# Residue Replacements in a Minibinder Against a Sigma-70 Factor

The target is the DNA-directed RNA polymerase sigma-70 factor from Sphingobacteriaceae, or possibly one domain of it.

Target sequence: MYSYKDKADADLFDMLRGDDEGAFTELYNRHWKKLFVAAASRTIRLEDAEEIVQDIFTALWRRRQTLNLTSELTHYLAVSVKYRIIVTLDKYYNQERYIDSMLYKEQVDDSTQEGLAFNELTEELAKHVQQLPEKCRLVFQLSRDEGYSQKQIAETLQISEKTVEAHLGKAFKTLRAKLASFMMTLL

Starting binder sequence: MTKEERKEKIKEKFRELIDSKKVKNVSSREEIGKFIYKAFSLAPEYGISEKEAVRELYEVLRELRS

In silico complex, binder last:
């Protein structure tokens, strides 16, 4: 009885052509973190990085019977993440321009006072998260948005757990100060 | 049925599947991959694309983390 974990990527991909659930699951588990970290380091929003990884594996699934792997699967995945980062940034930039155009026009909004303040705080937080140094931003996003333990973050980013704790501390201190200052302008 | 209504129905299905497995922490690598595969298989049944089904799965996962 073979374990999926013992199979090479090429063997798992051949099994994926036959719709093997275990083969898909193993390929996903082997590769998703490296793709996600690569995308998250190059995109503005964490949701975009997650969507890039989702799209890569969805495309791999959809094309499993027609895709011709002339090289290692890891090379295909690396090219795919680079391409999708570019597409995602272009899409995001165009969406933001559209939203900005709408914001210069009259807005109709049924939200409560609490809902409005929440939206402003959420936007302010997102702005300051994007302004964090890259390592601080990645560590914060992996911890809060993906639920990674400090040990998992350290392994993923190839840094010590002590360094992870320092980055989290710096991120929280910076973000708390920025939000506190912003809240004073709302009072 | 609108596309938004179909998306909500598949999200209800994902909540049910996750609940029935009593998975306390869905961040397990093997469980996430299995749910993604399930999203692929369910997508035609709900009249949405595989990409849309995976997106709805991840929305449910985010809800369960909050």
């Amino acid at each position: 009885m073979y374990s999926y974990k013992d199979k090479a990527d090429a063997d798992l991909f051949d099994m994926l052509r036959g719709d093997d659930e275990g083969a898909f699951t193993e390929l996903y588990n082997r590769h998703w973190k490296k793709l996600f970290v690569a995308a998250a380091s190059r995109t503005i929003r964490l949701e975009d990085a997650e969507e890039i990884v989702q799209d890569i594996f969805t495309a791999l699934w959809r094309r499993r019977q027609t895709l011709n792997l002339t090289s290692e699967l890891t090379h295909y995945l690396a090219v795919s993440v680079k391409y999708r980062i570019i597409v995602t940034l272009d899409k995001y930039y165009n969406q933001e321009r559209y939203i900005d155009s709408m914001l210069y026009k009259e807005q109709v909004d049924d939200s409560t006072q609490e809902g409005l303040a929440f939206n402003e705080l959420t936007e302010e937080l997102a702005k300051h998260v994007q302004q964090l140094p890259e390592k601080c931003r990645l560590v914060f996003q992996l911890s809060r948005d993906e639920g990674y333990s400090q040990k998992q973050i350290a392994e993923t980013l190839q840094i010590s757990e002590k360094t992870v704790e320092a980055h989290l501390g710096k991120a929280f201190k910076t973000l708390r100060a920025k939000l506190a200052s912003f809240m004073m302008t709302l009072l | 049925m609108t596309k938004e209504e179909r998306k909500e129905k598949i999200k209800e299905k994902f909540r049910e599947l996750i609940d029935s497995k009593k998975v306390k922490n869905v961040s397990s690598r093997e469980e996430i991959g299995k749910f993604i595969y399930k999203a692929f298989s369910l997508a035609p049944e709900y009249g949405i694309s595989e990409k849309e089904a995976v997106r709805e799965l991840y929305e449910v996962l985010r809800e369960l983390r909050s």

The structures and the verdicts on binding below are all computed, derived from predicted complexes and not measured in a laboratory.

1. Round 1 applies I36A + Y37S to the starting binder, which serves as the first working design. Both positions lie in the binder's second helix. Ile36 packs against target Phe24 and Tyr28; Tyr37 packs against target Asp19, Glu21, Phe24 and Trp61, and its side chain hydrogen-bonds to the backbone of Asp19. Computed binding goes down sharply, so the working design stays as it was. The model offers no reliable placement for Ala36 or Ser37, so new contacts cannot be read. A likely reason is the loss of nonpolar and aromatic surface, though the pair cannot be separated.

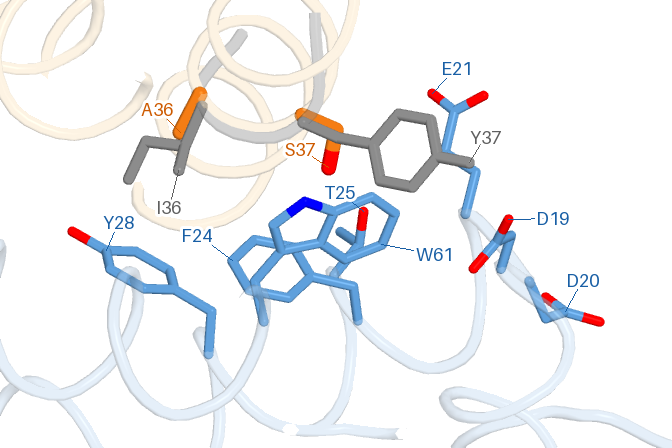
Binder replacements Y37S and I36A, laid onto the earlier pose, with the old side chains gray, the new ones orange, and target residues including Phe24, Tyr28 and Trp61 blue. Dashes in these pictures mark polar contacts in a single prediction; the description keeps to bonds found in a majority of the models.

2. Round 2 tries E30R + R62F. Glu30, in helix 2, only grazes target Thr25 and Asn29, while Arg62, in helix 3, forms a salt bridge with target Glu50. The combination is predicted to be strongly deleterious and is dropped. The binder settles in a different pose, where neither Arg30 nor Phe62 keeps a steady contact with the target. Phenylalanine cannot replace arginine's charge, but this pair alone does not show which replacement does the damage.

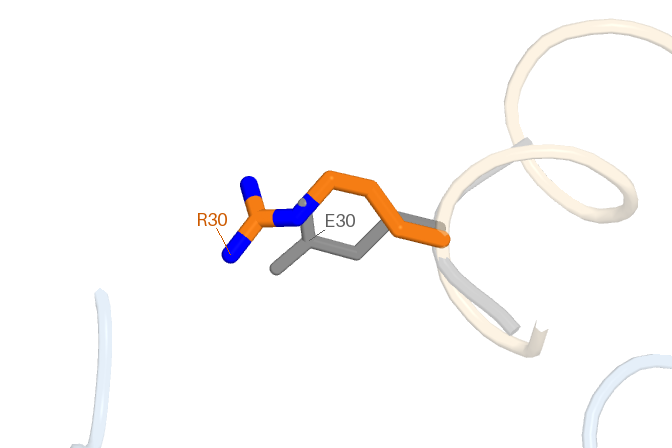
Binder replacement E30R, with the old binder laid onto the new pose; no target residue is close enough to be drawn.

3. Round 3 tests E30R by itself, again on the starting binder, where Glu30 makes only its slight contact with target Thr25 and Asn29. The modelled interaction gets much weaker, and the replacement is not kept. E30R is therefore enough to cause a large predicted loss without R62F. No trustworthy position emerges for Arg30, and the few contacts of the old residue do not explain so large an effect.

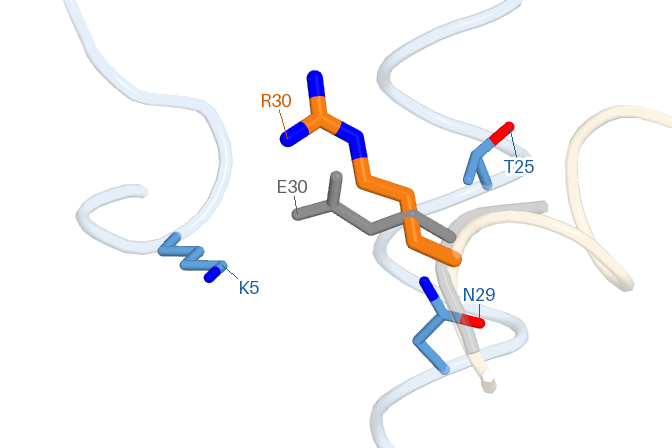
Binder replacement E30R, laid onto the earlier pose, with target Lys5, Thr25 and Asn29.

4. Round 4 combines Y37L + R55L. Tyr37 has the contacts described in round 1, and Arg55, in helix 3, forms a salt bridge with target Glu51. Predicted binding drops steeply, leaving the working design unchanged. The new leucines cannot be placed with confidence. Leucine is nonpolar but has neither an aromatic ring for position 37 nor a positive charge for position 55; either lack could contribute, and the round does not divide the blame.

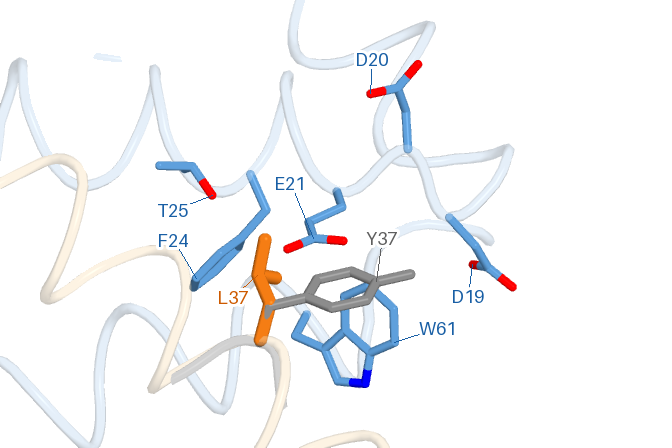
Binder replacement Y37L, laid onto the earlier pose, with target residues including Asp19, Glu21, Phe24 and Trp61.

5. Round 5 makes the single replacement I32T. Ile32 sits in helix 2 and packs against target Tyr28. The change is predicted to be beneficial, and T32 is carried forward in the new working design. Thr32 still packs against Tyr28. Threonine is smaller and more polar than isoleucine, but the listed contact is the same before and after, so it does not explain the gain.

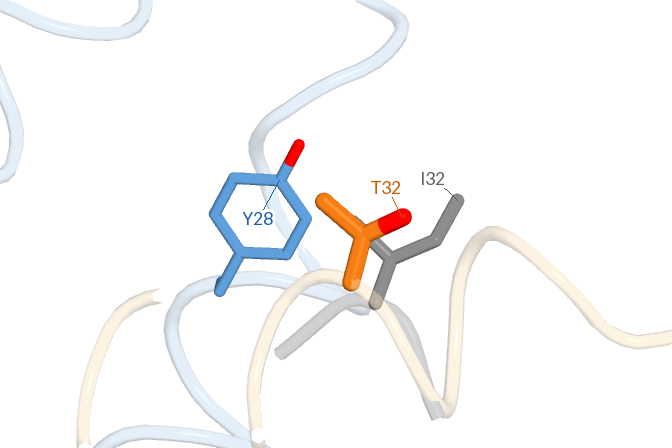
Binder replacement I32T beside target Tyr28.

6. Round 6 applies I36M + S41K, both in helix 2. Ile36 packs against target Phe24 and Tyr28, whereas Ser41 has no steady contact with the target. The modelled interaction gets stronger, and both replacements join the working design. Met36 keeps the same two partners. Lys41 forms a salt bridge with target Asp19 and packs against Trp61, and the unchanged binder Lys34 now packs against target Thr25. A positive charge beside an acidic residue is a plausible source of the gain, but the pair was tested only together.

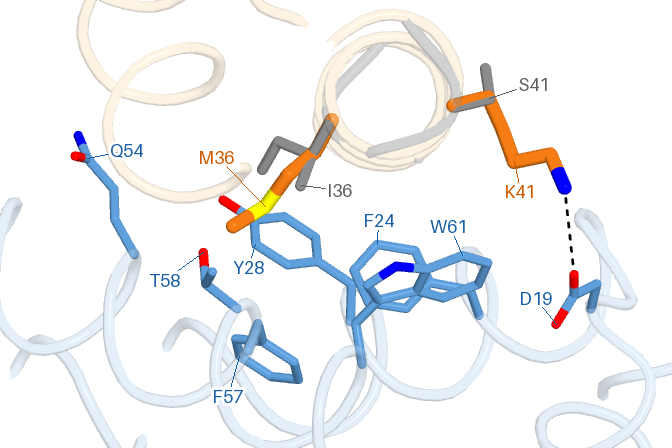
Binder replacements I36M and S41K, with the old binder laid onto the new pose and target residues including Asp19, Phe24, Tyr28 and Trp61.

7. Round 7 tries P44G, near the end of helix 2, where Pro44 has no steady contact with the target. The replacement is predicted to be neutral and is not carried forward. Gly44 makes no steady contact either. Elsewhere, binder Glu50 gains packing against target Trp61, while binder Tyr58 loses its hydrogen bond to target Tyr28 and binder Arg62 its salt bridge with target Glu50. These shifts may roughly offset one another.

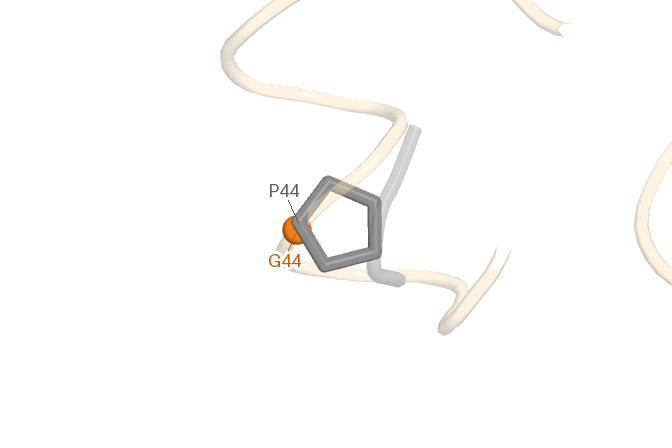
Binder replacement P44G; no target residue is close enough to be drawn.

8. Round 8 pairs K34E + M36F in helix 2. Lys34 packs against target Thr25, and Met36 against target Phe24 and Tyr28. Computed binding goes down, though less drastically than in the steepest falls so far, and the working design stands. Phe36 keeps both partners and adds packing against Gln54, but Glu34 places a negative charge close to target Glu21. Repulsion between like charges is a likely reason, although the pair leaves some doubt about Phe36.

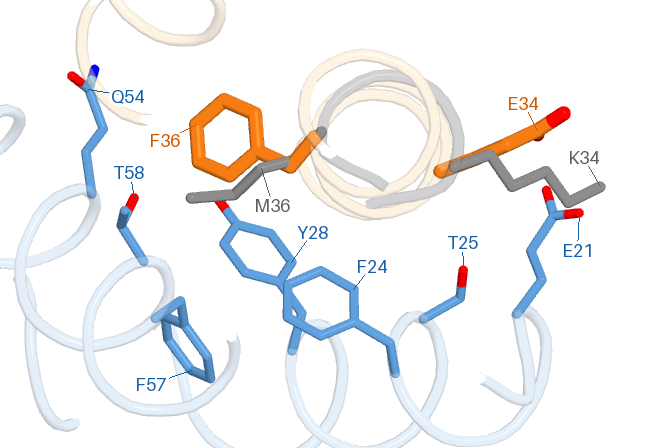
Binder replacements M36F and K34E, with target residues including Glu21, Phe24, Thr25, Tyr28 and Gln54.

9. Round 9 introduces G33Y + K34L. Gly33 makes only slight contact with target Phe24, Thr25 and Tyr28; its neighbor Lys34 packs against Thr25. The modelled interaction becomes far weaker, so neither replacement is retained. The model gives no dependable placement for Tyr33 or Leu34. Crowding is one possibility, since glycine has almost no side chain and tyrosine a large one, but the loss of lysine's charge could also matter.

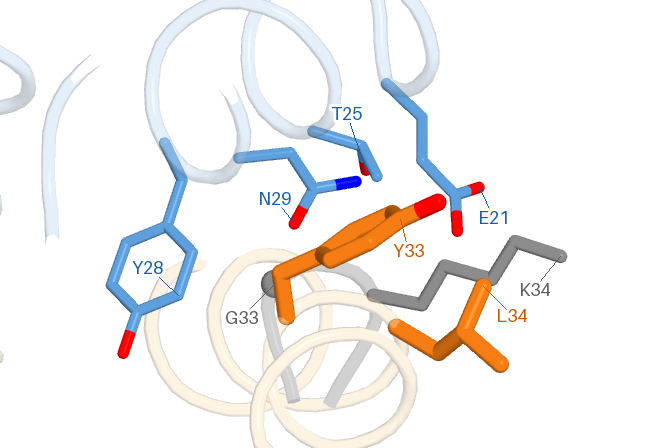
Binder replacements G33Y and K34L, laid onto the earlier pose, with target Glu21, Thr25, Tyr28 and Asn29.

10. Round 10 tests E30K + R55K. Glu30 still only grazes target Thr25 and Asn29, and Arg55 forms its salt bridge with target Glu51. Predicted binding holds about level, and the working design is left alone. Lys55 preserves the salt bridge, as expected when one positive side chain replaces another. Lys30 makes slight contact with Asn29 alone. Because Lys30 is tolerated here, positive charge by itself is a poor explanation for the large loss with E30R, which was also tested in an earlier background.

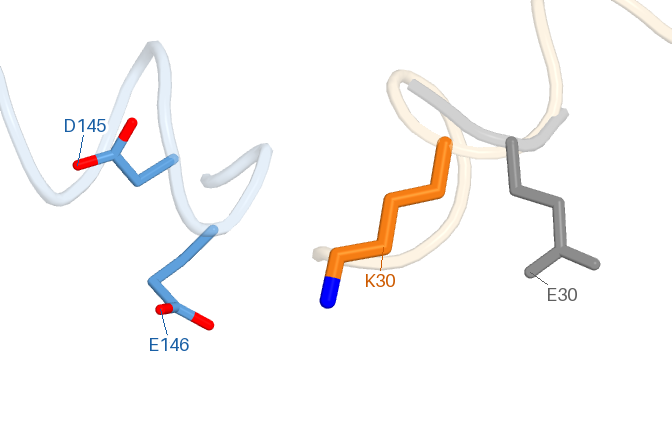
Binder replacement E30K, with the old binder laid onto the new pose and target Asp145 and Glu146.

11. Round 11 keeps E30K but pairs it with M36I, which returns position 36 to its starting residue. Glu30 has its usual slight contacts, and Met36 packs against target Phe24 and Tyr28. The outcome is again predicted to be neutral, and nothing is carried forward. Lys30 grazes the same two residues as Glu30, and Ile36 packs against the same two as Met36. Both side chains at position 36 are nonpolar and of similar size, which may be why the exchange costs little.

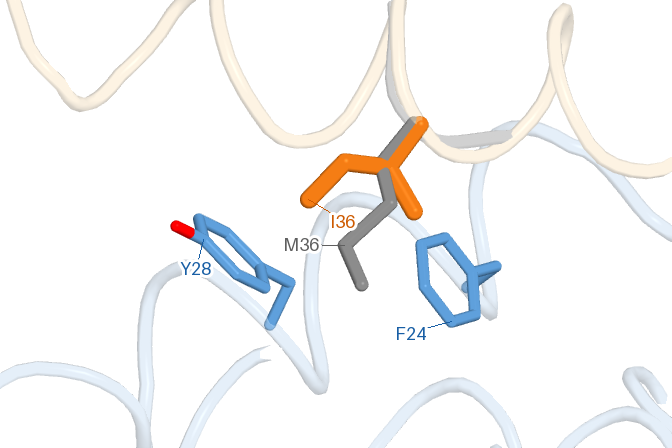
Binder replacement M36I, with the old binder laid onto the new pose and target Phe24 and Tyr28.

12. Round 12 examines R62N alone. Arg62, in helix 3, forms a salt bridge with target Glu50. Computed binding barely moves, so the working design keeps its arginine. Asn62 is uncharged and has no steady contact with the target. The salt bridge is lost without a clear predicted penalty, which suggests that it contributes little in this model.

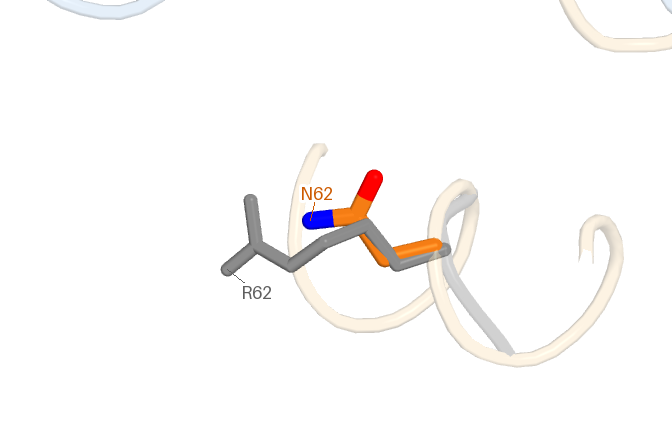
Binder replacement R62N, with the old binder laid onto the new pose; no target residue is close enough to be drawn.

13. Round 13 combines T32I + Y37F, restoring the starting residue at position 32. Thr32 packs against target Tyr28. Tyr37 retains its packing against Asp19, Glu21, Phe24 and Trp61 and its hydrogen bond to the backbone of Asp19. The pair is predicted to be neutral and is set aside. Ile32 still packs against Tyr28; Phe37 keeps all its packing partners and adds Asp20, but loses the hydrogen bond. Binder Arg29 gains one to target Tyr28. The preserved aromatic ring may compensate for the missing hydroxyl, though effects of the two replacements could also cancel.

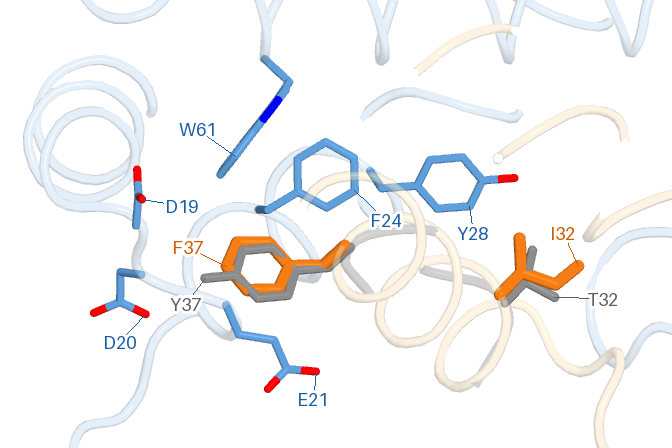
Binder replacements Y37F and T32I, with the old binder laid onto the new pose and target residues including Asp19, Asp20, Phe24, Tyr28 and Trp61.

14. Round 14 turns to helix 3 with Y58H + R65Q. Tyr58 hydrogen-bonds to target Tyr28 and packs against Glu50 and Gln54, while Arg65 only grazes Glu50. There is no clear change in predicted binding, and the working design remains in place. His58 packs against Gln54 and hydrogen-bonds to it; Gln65 has no steady contact. Histidine is also aromatic and polar, which may help it stand in for tyrosine.

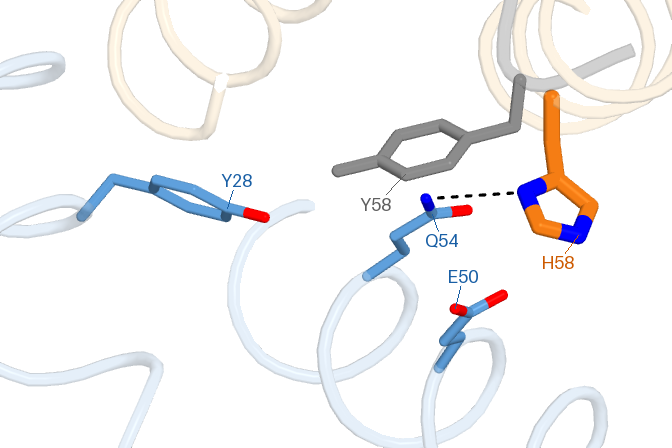
Binder replacement Y58H, with target Tyr28, Glu50 and Gln54.

15. Round 15 makes one replacement, F40E, in helix 2. Phe40 packs against target Phe24, Thr58 and Trp61. Computed binding goes down by a large margin, and Phe40 stays. No confident position is available for Glu40. The likely reason is polarity: a charged carboxylate is poorly suited to a site lined by two aromatic side chains.

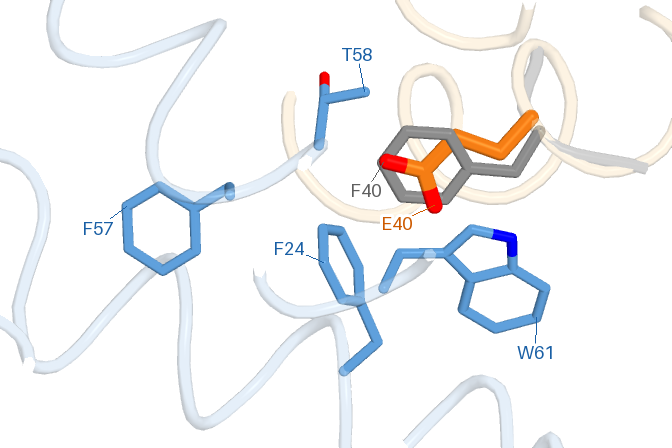
Binder replacement F40E, laid onto the earlier pose, with target Phe24, Phe57, Thr58 and Trp61.

16. Round 16 tries K22G + Y37F. Lys22 is in a loop and has no steady contact with the target; Tyr37 has the packing and hydrogen bond seen in round 13. This pair is predicted to be beneficial, and both replacements enter the working design. Gly22 remains without contact. Phe37 again packs against Asp19, Asp20, Glu21, Phe24 and Trp61, without the hydrogen bond. Retaining the ring probably matters more than retaining the hydroxyl, but the contacts do not show how much of the gain belongs to either replacement.

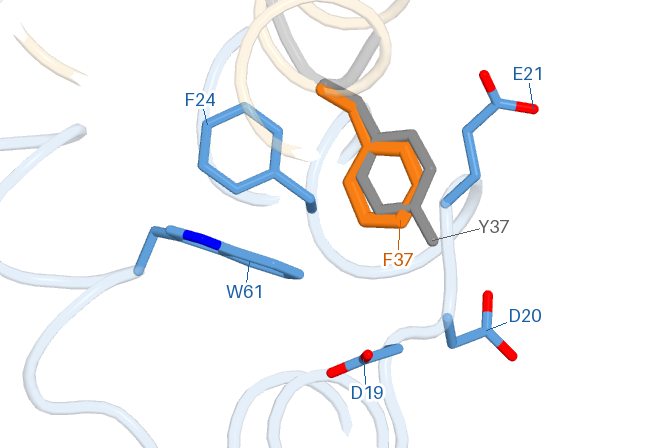
Binder replacement Y37F, with target Asp19, Asp20, Glu21, Phe24 and Trp61.

17. Round 17 applies N25P + K38R. Asn25 lies in a loop without steady target contact, while Lys38, in helix 2, forms a salt bridge with target Glu21. The modelled interaction is essentially unchanged, and neither replacement is adopted. Pro25 makes no contact; Arg38 keeps the salt bridge and also packs against Glu21. The backbones of binder Glu30 and Lys34 gain hydrogen bonds to target Asn29 and Thr25, respectively, and Lys34 shifts its packing from Thr25 to Glu21. Preserving the positive charge at position 38 plausibly helps keep the result level.

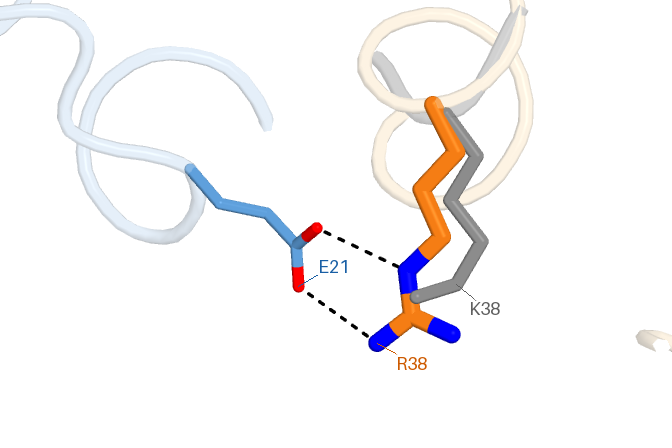
Binder replacement K38R beside target Glu21.

18. Round 18 combines F37G + K41R. Phe37 packs against target Asp19, Asp20, Glu21, Phe24 and Trp61; Lys41 forms a salt bridge with Asp19 and packs against Trp61. Predicted binding collapses, and the working design is retained. Gly37 only grazes Glu21 and Phe24. Arg41 packs against Glu21 and Trp61, forms a salt bridge with Glu21, and its side chain hydrogen-bonds to the backbone of Asp19. Binder Lys34 loses its packing against Thr25. Since Arg41 remains well engaged, the missing aromatic side chain at position 37 is the likelier cause, though the pair does not prove it.

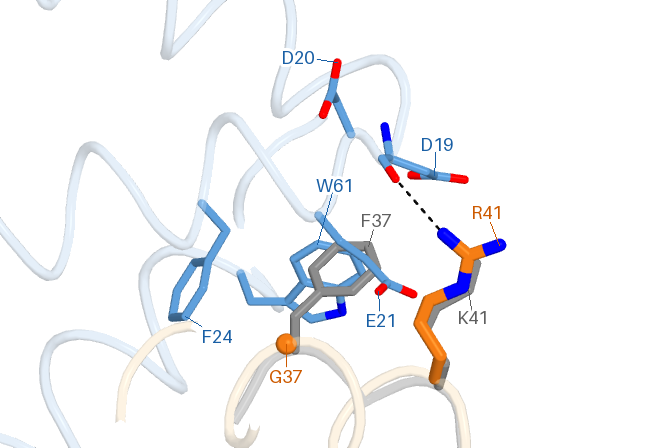
Binder replacements F37G and K41R, with target Asp19, Asp20, Glu21, Phe24 and Trp61.

The best design overall is the one formed in round 16. It differs from the starting binder by K22G + I32T + I36M + Y37F + S41K, and its computed binding is far better.

Final binder sequence: MTKEERKEKIKEKFRELIDSKGVKNVSSREETGKFMFKAFKLAPEYGISEKEAVRELYEVLRELRS

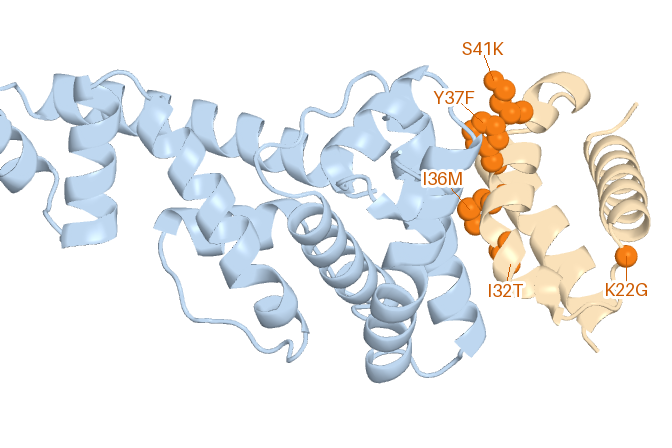
The whole final complex, with the target pale blue, the binder pale orange, and the side chains that differ from the start shown as orange spheres.

What this target wants from a binder, as far as the predictions show, is a second helix that offers nonpolar and aromatic side chains flanked by positive charge. Position 40 has the clearest evidence: phenylalanine packs against target Phe24, Thr58 and Trp61, and glutamate there is strongly disfavored. At position 37 the predictions favor an aromatic ring. Tyrosine and phenylalanine both serve, whereas serine, leucine and glycine each appear in pairs with large predicted losses. Position 36 accepts methionine or isoleucine against Phe24 and Tyr28; alanine and phenylalanine appear only in weaker pairs, so their own effects are uncertain. Threonine at position 32 is favored in its single test, although the later return to isoleucine, paired with Y37F, is neutral.

Lysines at positions 38 and 41 suit acidic Glu21 and Asp19, and arginine at 38 seems tolerated. Lysine is also the safer choice at position 34, where glutamate comes close to Glu21. In helix 3, a positive side chain at position 55 suits the acidic stretch around Glu51 and Asp55. Lys51 forms a salt bridge with Asp55 and Val54 packs against Gln54, but neither was varied. Positions 58 and 62 look more forgiving.

The predictions advise against negative charge at positions 34 and 40, loss of the ring at 37, and arginine at 30, even though lysine at 30 appears tolerable. They also urge caution about a bulky side chain at position 33, which was tested only alongside K34L.